Side-chain changes in a minibinder designed against CdiIo1

A tryptophan sits between two aspartates on a loop of CdiIo1, the Pseudomonas protein that is the target here. The site also takes in strands bearing aromatic, aliphatic and acidic side chains, and an acidic stretch of helix.

The target's sequence is: MACLSWLEKLKESFASTGLDYEDLYELIEASITRKRTNFPAFINEASKGVGFSVGEGHFYSLDQDWDDPEEFNEVSFFLGEVETSSIPVVDYVFLMKIAADVYSDFFPEERDSVLSSAKKLEERYSKRFPV

The starting design is a helical minibinder of 88 residues: SQEAEVRRLERALRRLREMAEEIEDPRDRARFLERLEEVERLLEAAATSPTFAEDHEEILELMAETLRSNPKPARKVRRKGRRFLRRR

Predicted starting complex, target first:
Amino acid sequence: MACLSWLEKLKESFASTGLDYEDLYELIEASITRKRTNFPAFINEASKGVGFSVGEGHFYSLDQDWDDPEEFNEVSFFLGEVETSSIPVVDYVFLMKIAADVYSDFFPEERDSVLSSAKKLEERYSKRFPV
Amino acid sequence: SQEAEVRRLERALRRLREMAEEIEDPRDRARFLERLEEVERLLEAAATSPTFAEDHEEILELMAETLRSNPKPARKVRRKGRRFLRRR
């Protein structure tokens, strides 16, 4: 078989962490395959604390999506009104750094942009949610 | 695709089933599961239906009703992502 797509490699990389990755992966995969965004834009918005909605009811939230960002304490994934999972912010940041690394290996022309966004994302949450 | 959407609904139903395991009162748990089973039957019927888009919205509402039937302090969805929920 030819090389894995970046999304296939992403899923493998996420799975190797042992973390609760499924909802984040599905959100990213759906967003890209439905052409609702691209990964550089996705992680750039995340670096500003902004989540993403793929379509009606399929979304995840970061601090700027909360009515009161100061109450943000976990990354939550939704389908409709059902919170399908929530993960610690540190786990989310770790997974997103993996995603940035994987993406930059497949698309070196976007490496600086994606890694810069990953660093800004990490810095955004590092004081409130230390490793 | 419709297959991907069905898969996501199935995952949400699995999460609701996991929540049922945490309900201590057996009568409350049975009632929750009865509602959940009704949603599962609807999804099974809708999975290959030409009216899936309409059924999808009904399934989301029924999942929300199931969730509300046992509000172990419902997470404040209204506070965690209101701007996305208001964009119907």

All structures and outcomes below are computed predictions, and none has been tested by experiment. Every change is made in the binder. Each trial starts from the current lead, meaning the best design so far, and is compared with it. Changes carry forward only when they produce a new lead.

1. Is changing leucine 9 to valine predicted to strengthen the binder's hold on the target? No, predicted binding gets weaker. In the starting design, Leu9 in the binder's first helix rests against Leu79 on a target strand. With valine, the binder cannot be placed on the target with confidence. Valine is shorter and less suited to a helix, so it may fall short of that hydrophobic partner or unsettle its own helix.

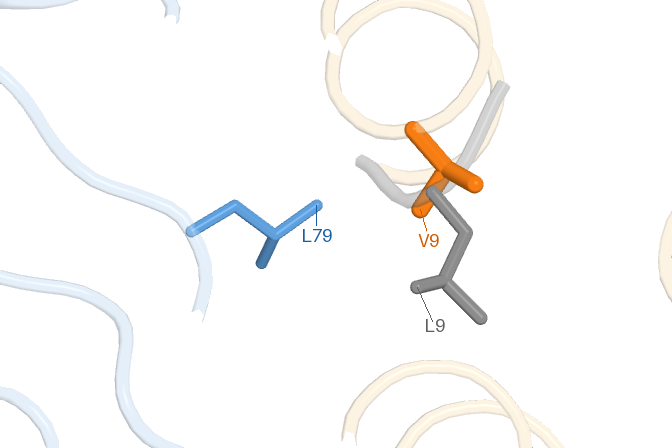
Leucine 9 to valine is shown beside target Leu79, with the old side chain gray, the new one orange and the target's residues blue. The close-ups each come from a single predicted structure, whose polar contacts are dashed; the discussion ignores those that don't recur across predictions.

2. Does changing leucine 67 to glutamine and arginine 83 to asparagine leave predicted binding unchanged? No, it goes down. Leu67, in the binder's third helix, lies against target Glu81, while Arg83, in its fourth, forms a salt bridge with target Asp65. The variant has no reliable bound arrangement. Losing a nonpolar surface or a charge pair could each explain the drop, and this trial cannot separate them.

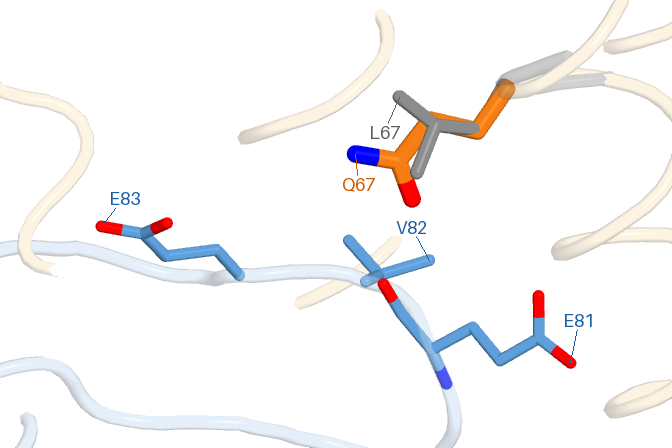
Leucine 67 to glutamine is overlaid on the earlier design's pose, near target Glu81, Val82 and Glu83.

3. Does changing phenylalanine 84 to isoleucine make the modelled association less stable? No, predicted stability is about the same, and the starting design remains the current lead. Phe84, in the binder's fourth helix, contacts target Ser53, Phe59 and Asp65. The binder shifts, and isoleucine meets target Gly51 in place of Ser53 while keeping the other partners. This suggests that a bulky hydrophobic side chain can serve here without being aromatic.

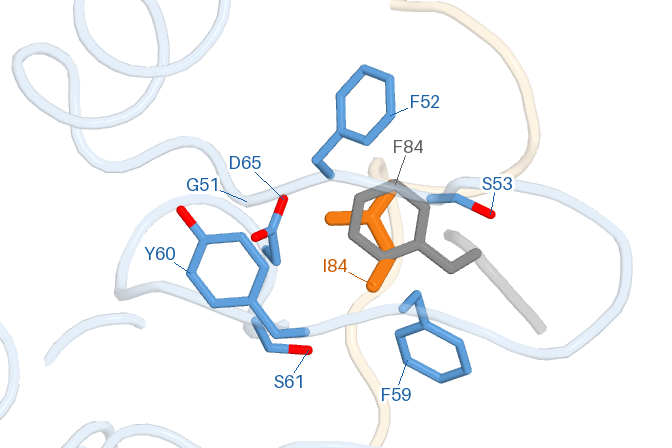
Phenylalanine 84 to isoleucine is shown among target residues including Gly51, Ser53, Phe59 and Asp65.

4. Is predicted binding weaker or stronger after changing alanine 12 to phenylalanine and proline 73 to phenylalanine? It is predicted to be weaker. Ala12, in the binder's first helix, fits against target Leu79 and Val82, whereas Pro73, in its fourth, has no lasting target contact. The variant's placement is uncertain. A large ring may crowd the space that held alanine's methyl group, though replacing proline could also alter the binder's shape.

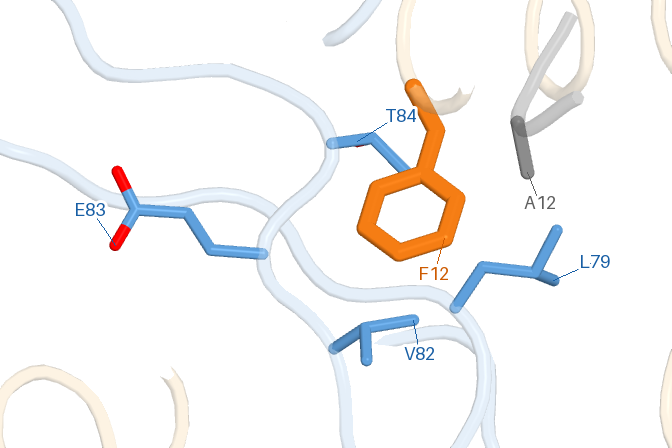
Alanine 12 to phenylalanine is shown with target Leu79, Val82, Glu83 and Thr84.

5. Is the glycine 81 to alanine variant predicted to bind more strongly than the current lead? Yes, and it becomes the new lead. Gly81, in the binder's fourth helix, only grazes target Phe59, Ser61 and Asp65. Alanine settles against target Phe59 and Phe78, and its methyl group probably fills a small gap by these rings while steadying the helix. Nearby, binder Val77 gains contact with target Glu81, binder Arg79 meets target Trp66, and the backbones of binder Arg82 and target Asp65 form a hydrogen bond. The gain comes despite binder Arg7 losing its salt bridge to target Glu26.

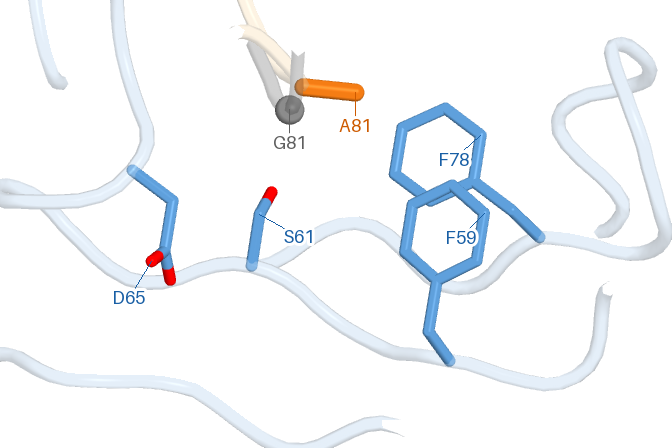
Glycine 81 to alanine is shown with target Phe59, Ser61, Asp65 and Phe78.

6. How does predicted affinity respond to changing leucine 60 to valine? It rises sharply, and the variant becomes the current lead. Leu60, in the binder's third helix, presses on target Leu79, whereas valine only brushes target Leu79 and Val82. The first helix rearranges its contacts. Binder Arg7 gains a salt bridge to target Glu22, and binder Arg8 trades packing against target His58 for Leu79 and Thr84. Binder Leu9 and Ala12 lose their packing with target Leu79 and Val82, respectively. A shorter side chain may let the helices seat better as a whole, even though its own contact is lighter.

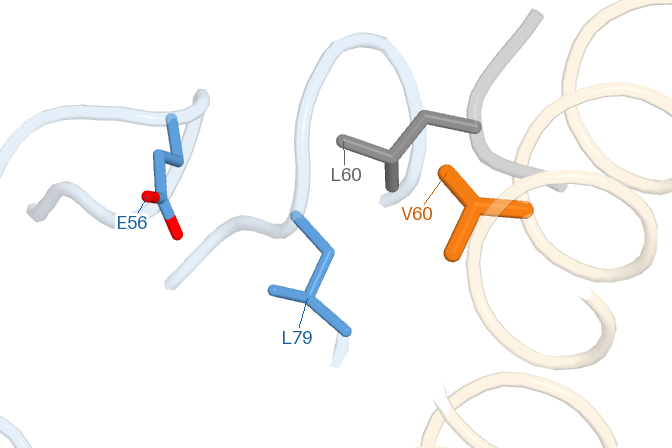
Leucine 60 to valine is shown beside target Glu56 and Leu79.

7. Does changing alanine 4 to valine and glutamate 21 to glutamine strengthen the binder's modelled grip? Yes, predicted binding strengthens, and both changes pass into the current lead. Both lie in the first helix. Binder Ala4 hardly reaches target Glu26, but valine sits against it. Position 21 makes no steady target contact before or after. The added packing may help, and so may removing a negative charge from a binder that faces an acidic site, so neither change can take the credit alone.

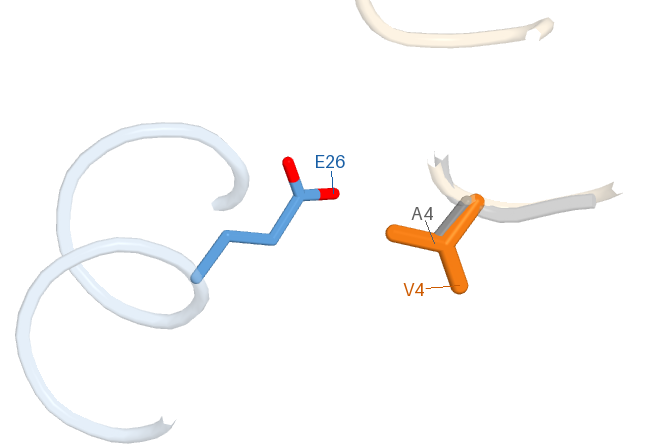
Alanine 4 to valine is shown next to target Glu26.

8. Is predicted binding unaffected by changing arginine 17 to leucine and arginine 87 to glycine? No, it goes down steeply. Neither Arg17, in the binder's first helix, nor Arg87, in its tail, has a persistent partner on the target, yet the variant finds no dependable docking position. Direct contacts do not explain this. One possibility is that removing positive charge reduces longer-range attraction to the acidic target.

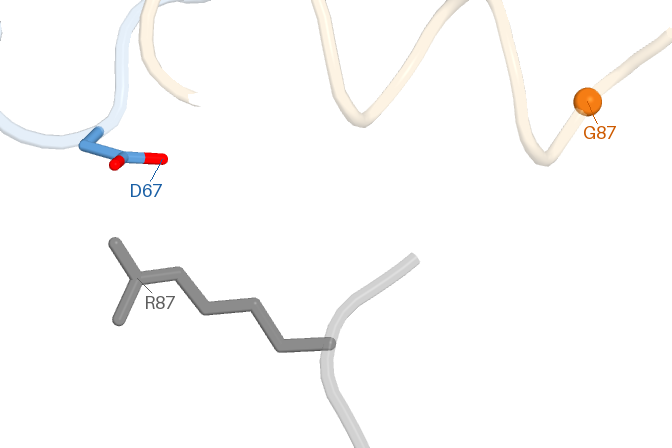
Arginine 87 to glycine is overlaid on the earlier design's pose, near target Asp67.

9. Does changing methionine 19 to glutamine destabilize the modelled complex? Yes, the association is predicted to be much less stable. Met19, in the binder's first helix, has no regular target contact, and glutamine just skims target Glu83. Elsewhere, binder Arg15 stops packing against that glutamate, and binder Lys80 loses a hydrogen bond to target Ser76. Methionine may support the binder's own hydrophobic packing, in which case a polar replacement could displace the residues that do meet the target.

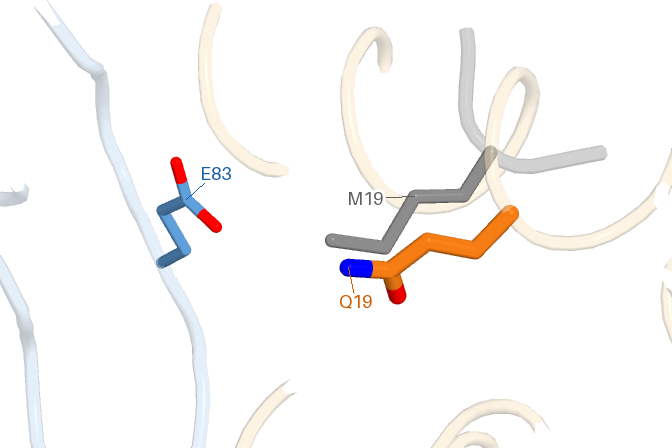
Methionine 19 to glutamine is shown beside target Glu83.

10. Weaker or stronger: the modelled binder after changing glutamine 21 to aspartate and threonine 66 to valine? Much weaker, by prediction. Neither position 21 in the first helix nor position 66 in the third holds a target contact in either design, but binder Met63 loses its packing against target Val82. The effect therefore looks indirect. Aspartate restores a negative charge and is a poor helix former, while valine removes a hydroxyl group about a turn from binder Met63. Either could contribute.

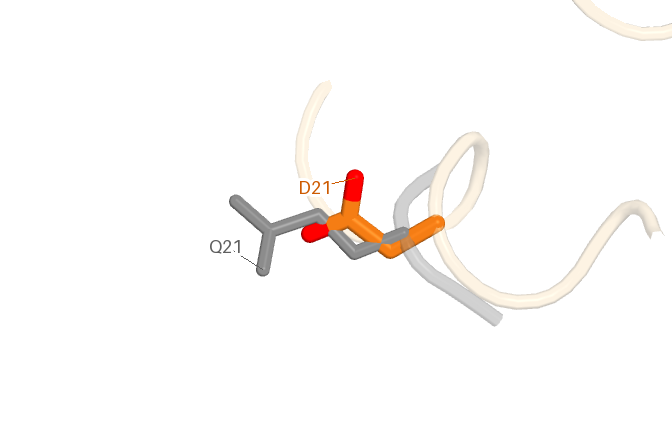
Glutamine 21 to aspartate is shown with no target residue near enough to draw.

11. Is the arginine 87 to tryptophan variant expected to be a stronger binder than the current lead? No, it is predicted to be far weaker. Arg87 in the binder's tail has no fixed target partner, and the variant's position on the target is unresolved, so contacts offer no explanation. Because this change comes alone, it shows that position 87 matters to the prediction. Tryptophan and the glycine of trial 8 differ greatly in size but are both neutral, which makes lost charge a plausible common cause.

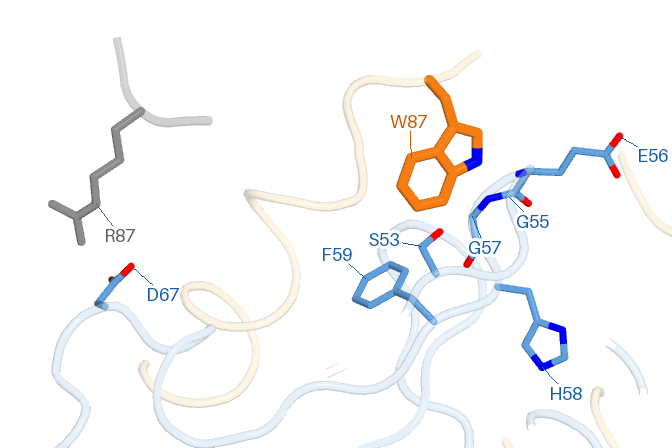
Arginine 87 to tryptophan is overlaid on the earlier design's pose, with target residues including Ser53, Glu56, His58, Phe59 and Asp67.

12. What happens to predicted affinity on changing arginine 7 to phenylalanine and arginine 82 to lysine? It falls a long way. Binder Arg7 pairs with target Glu22, a salt bridge that phenylalanine cannot make. Binder Arg82 lies along target Trp66 and Asp67 and shares a backbone hydrogen bond with target Asp65. Lysine keeps the charge and could keep that bond, but lacks arginine's flat guanidinium group. With no trustworthy model of the variant's interface, the loss cannot be assigned to either change.

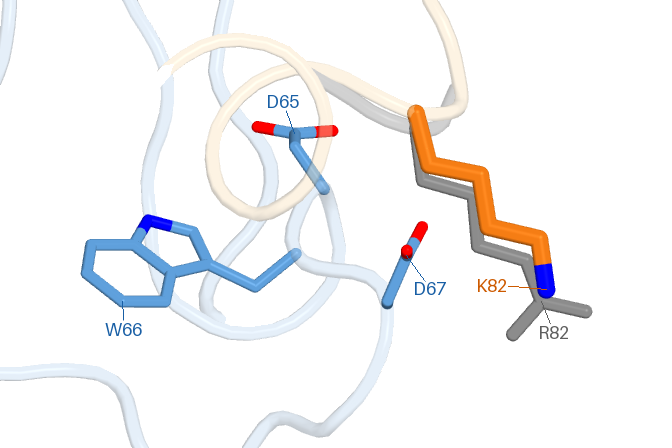
Arginine 82 to lysine is shown with target Asp65, Trp66 and Asp67.

13. Does changing arginine 11 to histidine and methionine 19 to arginine make the computed association less stable? Yes, predicted stability drops greatly. From the first helix, binder Arg11 forms salt bridges with target Glu22, Asp23 and Glu26, while binder Met19 has no steady partner on the target. No convincing bound arrangement emerges for the variant. Histidine, shorter and mostly uncharged, probably serves that acidic cluster poorly. However, trial 9 shows that a polar replacement for Met19 can be costly by itself.

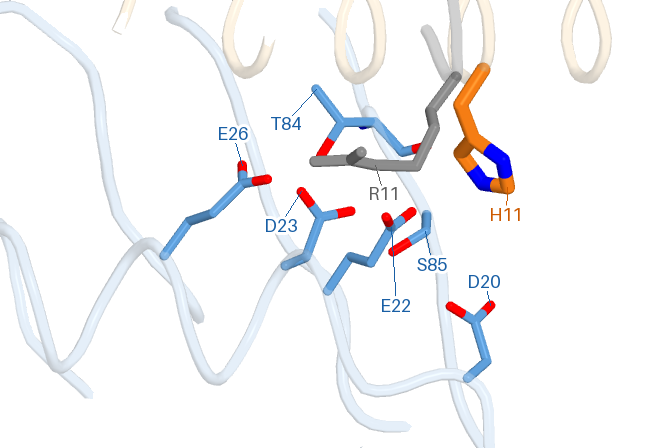
Arginine 11 to histidine is overlaid on the earlier design's pose, with target residues including Glu22, Asp23, Glu26 and Thr84.

14. Does changing arginine 7 to serine and arginine 87 to tyrosine leave predicted binding where it is? No, it drops heavily. Serine cannot reproduce the salt bridge from binder Arg7 to target Glu22, and tyrosine removes the charge of binder Arg87, which has no consistent target contact. Where the variant sits is unclear. The result fits a need for positive charge, but since replacing Arg87 alone is already damaging, the share due to Arg7 remains unknown.

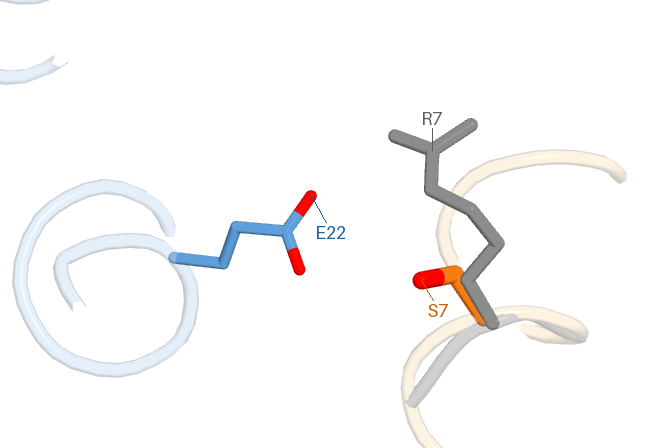
Arginine 7 to serine is overlaid on the earlier design's pose, beside target Glu22.

15. Is the modelled association less stable after changing lysine 80 to methionine? Yes, it is predicted to be far less stable. Lys80, in the binder's fourth helix, lies against target Trp66, forms salt bridges with target Glu74 and Glu83, and hydrogen bonds to target Ser76. It also has a backbone hydrogen bond with target Ser61. The variant cannot be docked reliably. Methionine offers a similarly long, flexible chain without the charged tip, so the ammonium group is probably what this acidic, polar spot requires.

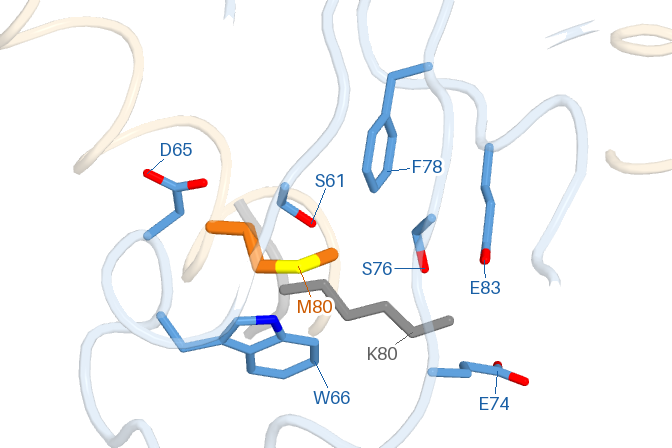
Lysine 80 to methionine is shown among target residues including Ser61, Trp66, Glu74, Ser76 and Glu83.

16. Is the binder expected to be weaker or stronger after changing arginine 68 to leucine and arginine 82 to methionine? It is expected to be much weaker. Arg68, in the binder's third helix, rests on target Glu81 and forms a salt bridge with it. Binder Arg82 runs along the target's Asp65, Trp66 and Asp67. The variant yields no credible interface. Both changes remove positive charge beside acidic residues, a likely cause, though their separate costs are unknown.

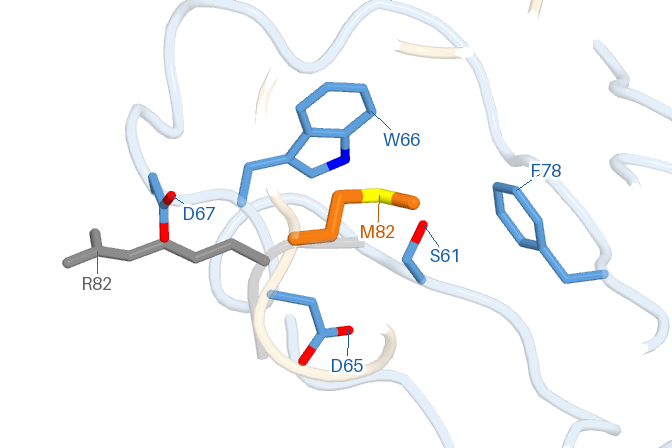
Arginine 82 to methionine is shown with target Ser61, Asp65, Trp66, Asp67 and Phe78.

17. Is the arginine 79 to methionine variant modelled as a stronger binder than the current lead? No, predicted binding is far weaker. Arg79, in the binder's fourth helix, leans on target Trp66, bonds backbone to backbone with target Asp67, and forms a salt bridge with target Glu71. The variant's binding position is in doubt. Methionine could in principle keep the packing and the backbone bond, so the missing charge pair is the likeliest explanation.

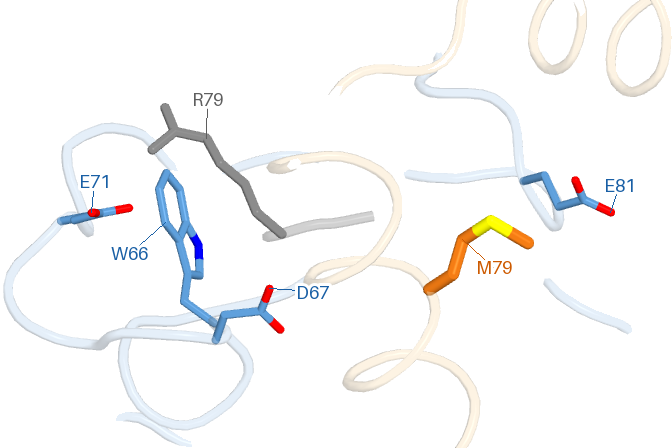
Arginine 79 to methionine is overlaid on the earlier design's pose, with target Trp66, Asp67, Glu71 and Glu81.

18. How does predicted affinity move on changing lysine 80 to isoleucine and phenylalanine 84 to glutamate? It falls sharply. Isoleucine cannot supply the salt bridges from binder Lys80 to target Glu74 and Glu83. Binder Phe84 nestles against target Phe52, Ser53, Phe59 and Asp65, where glutamate would put a negative charge beside aromatic rings and another acid. The variant has no well-defined placement. Both changes look unfavorable, but trial 15 suggests that losing the lysine could be enough.

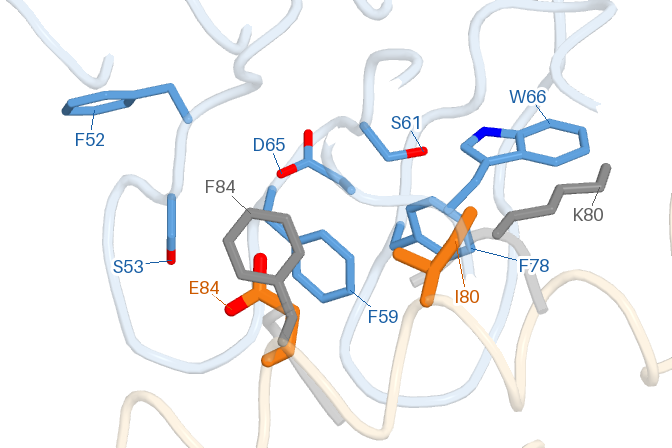
Lysine 80 to isoleucine and phenylalanine 84 to glutamate are overlaid on the earlier design's pose, with target residues including Phe52, Phe59, Asp65 and Trp66.

19. Is changing leucine 62 to phenylalanine and alanine 64 to glycine predicted to tighten the binder's hold? Yes, predicted binding strengthens, and the variant becomes the current lead. Both positions lie in the binder's third helix. Position 62 has no steady target contact with either side chain. Binder Ala64 sits against target Glu81, whereas glycine only grazes target Glu81 and Val82. Binder Arg8, Leu9 and Arg11 gain packing with target His58, Leu79 and Thr84, respectively, while binder Arg8 and Ala12 give up packing with target Thr84. The helices may be settling differently, and either change could be responsible.

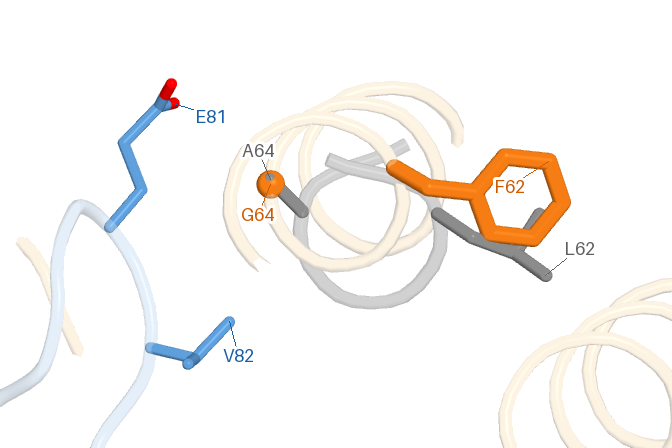
Alanine 64 to glycine and leucine 62 to phenylalanine are shown with target Glu81 and Val82.

The best design overall is the one from trial 19: SQEVEVRRLERALRRLREMAQEIEDPRDRARFLERLEEVERLLEAAATSPTFAEDHEEIVEFMGETLRSNPKPARKVRRKARRFLRRR

It carries alanine 4 to valine, glutamate 21 to glutamine, leucine 60 to valine, leucine 62 to phenylalanine, alanine 64 to glycine and glycine 81 to alanine. Its interface is modelled with confidence, and it is predicted to bind far better than the starting design.

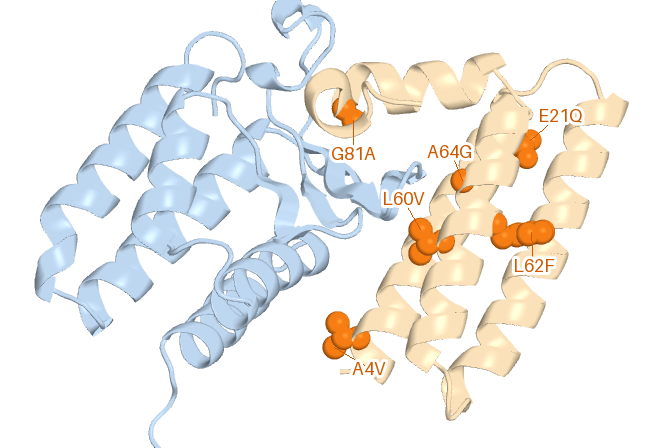
The whole final complex is shown with the target pale blue, the binder pale orange and the side chains that differ from the start as orange spheres.

Against CdiIo1, the predictions favor a binder that combines positive charges with closely fitted hydrophobic packing. Around target Trp66, they favor long basic side chains: binder Arg79 reaching target Glu71, and binder Lys80 reaching target Glu74 and Glu83. Single changes support both, as well as Arg87 in the binder's tail. Binder Arg7 and Arg11 meet the target's acidic helix, Arg68 meets target Glu81, and Arg82 and Arg83 meet the stretch around target Asp65. These arginines also appear worth keeping, though each is tested only alongside another change.

On the target's strands, fit seems to count for more than bulk. The predictions favor alanine over glycine at binder position 81, against target Phe59 and Phe78, and valine over leucine at position 60, by target Leu79. Binder position 9 faces the same leucine but prefers leucine to valine, and position 84 accepts either phenylalanine or isoleucine. Binder Val4 with Gln21, and Phe62 with Gly64, are supported only as pairs.

The predictions argue against neutralizing the binder's basic residues at these sites or making its Met19 polar, even where the residue has no steady target contact. With less certainty, because the changes come in pairs, they also disfavor a large ring at binder position 12, a polar side chain at 67, and an acid at 21 or 84.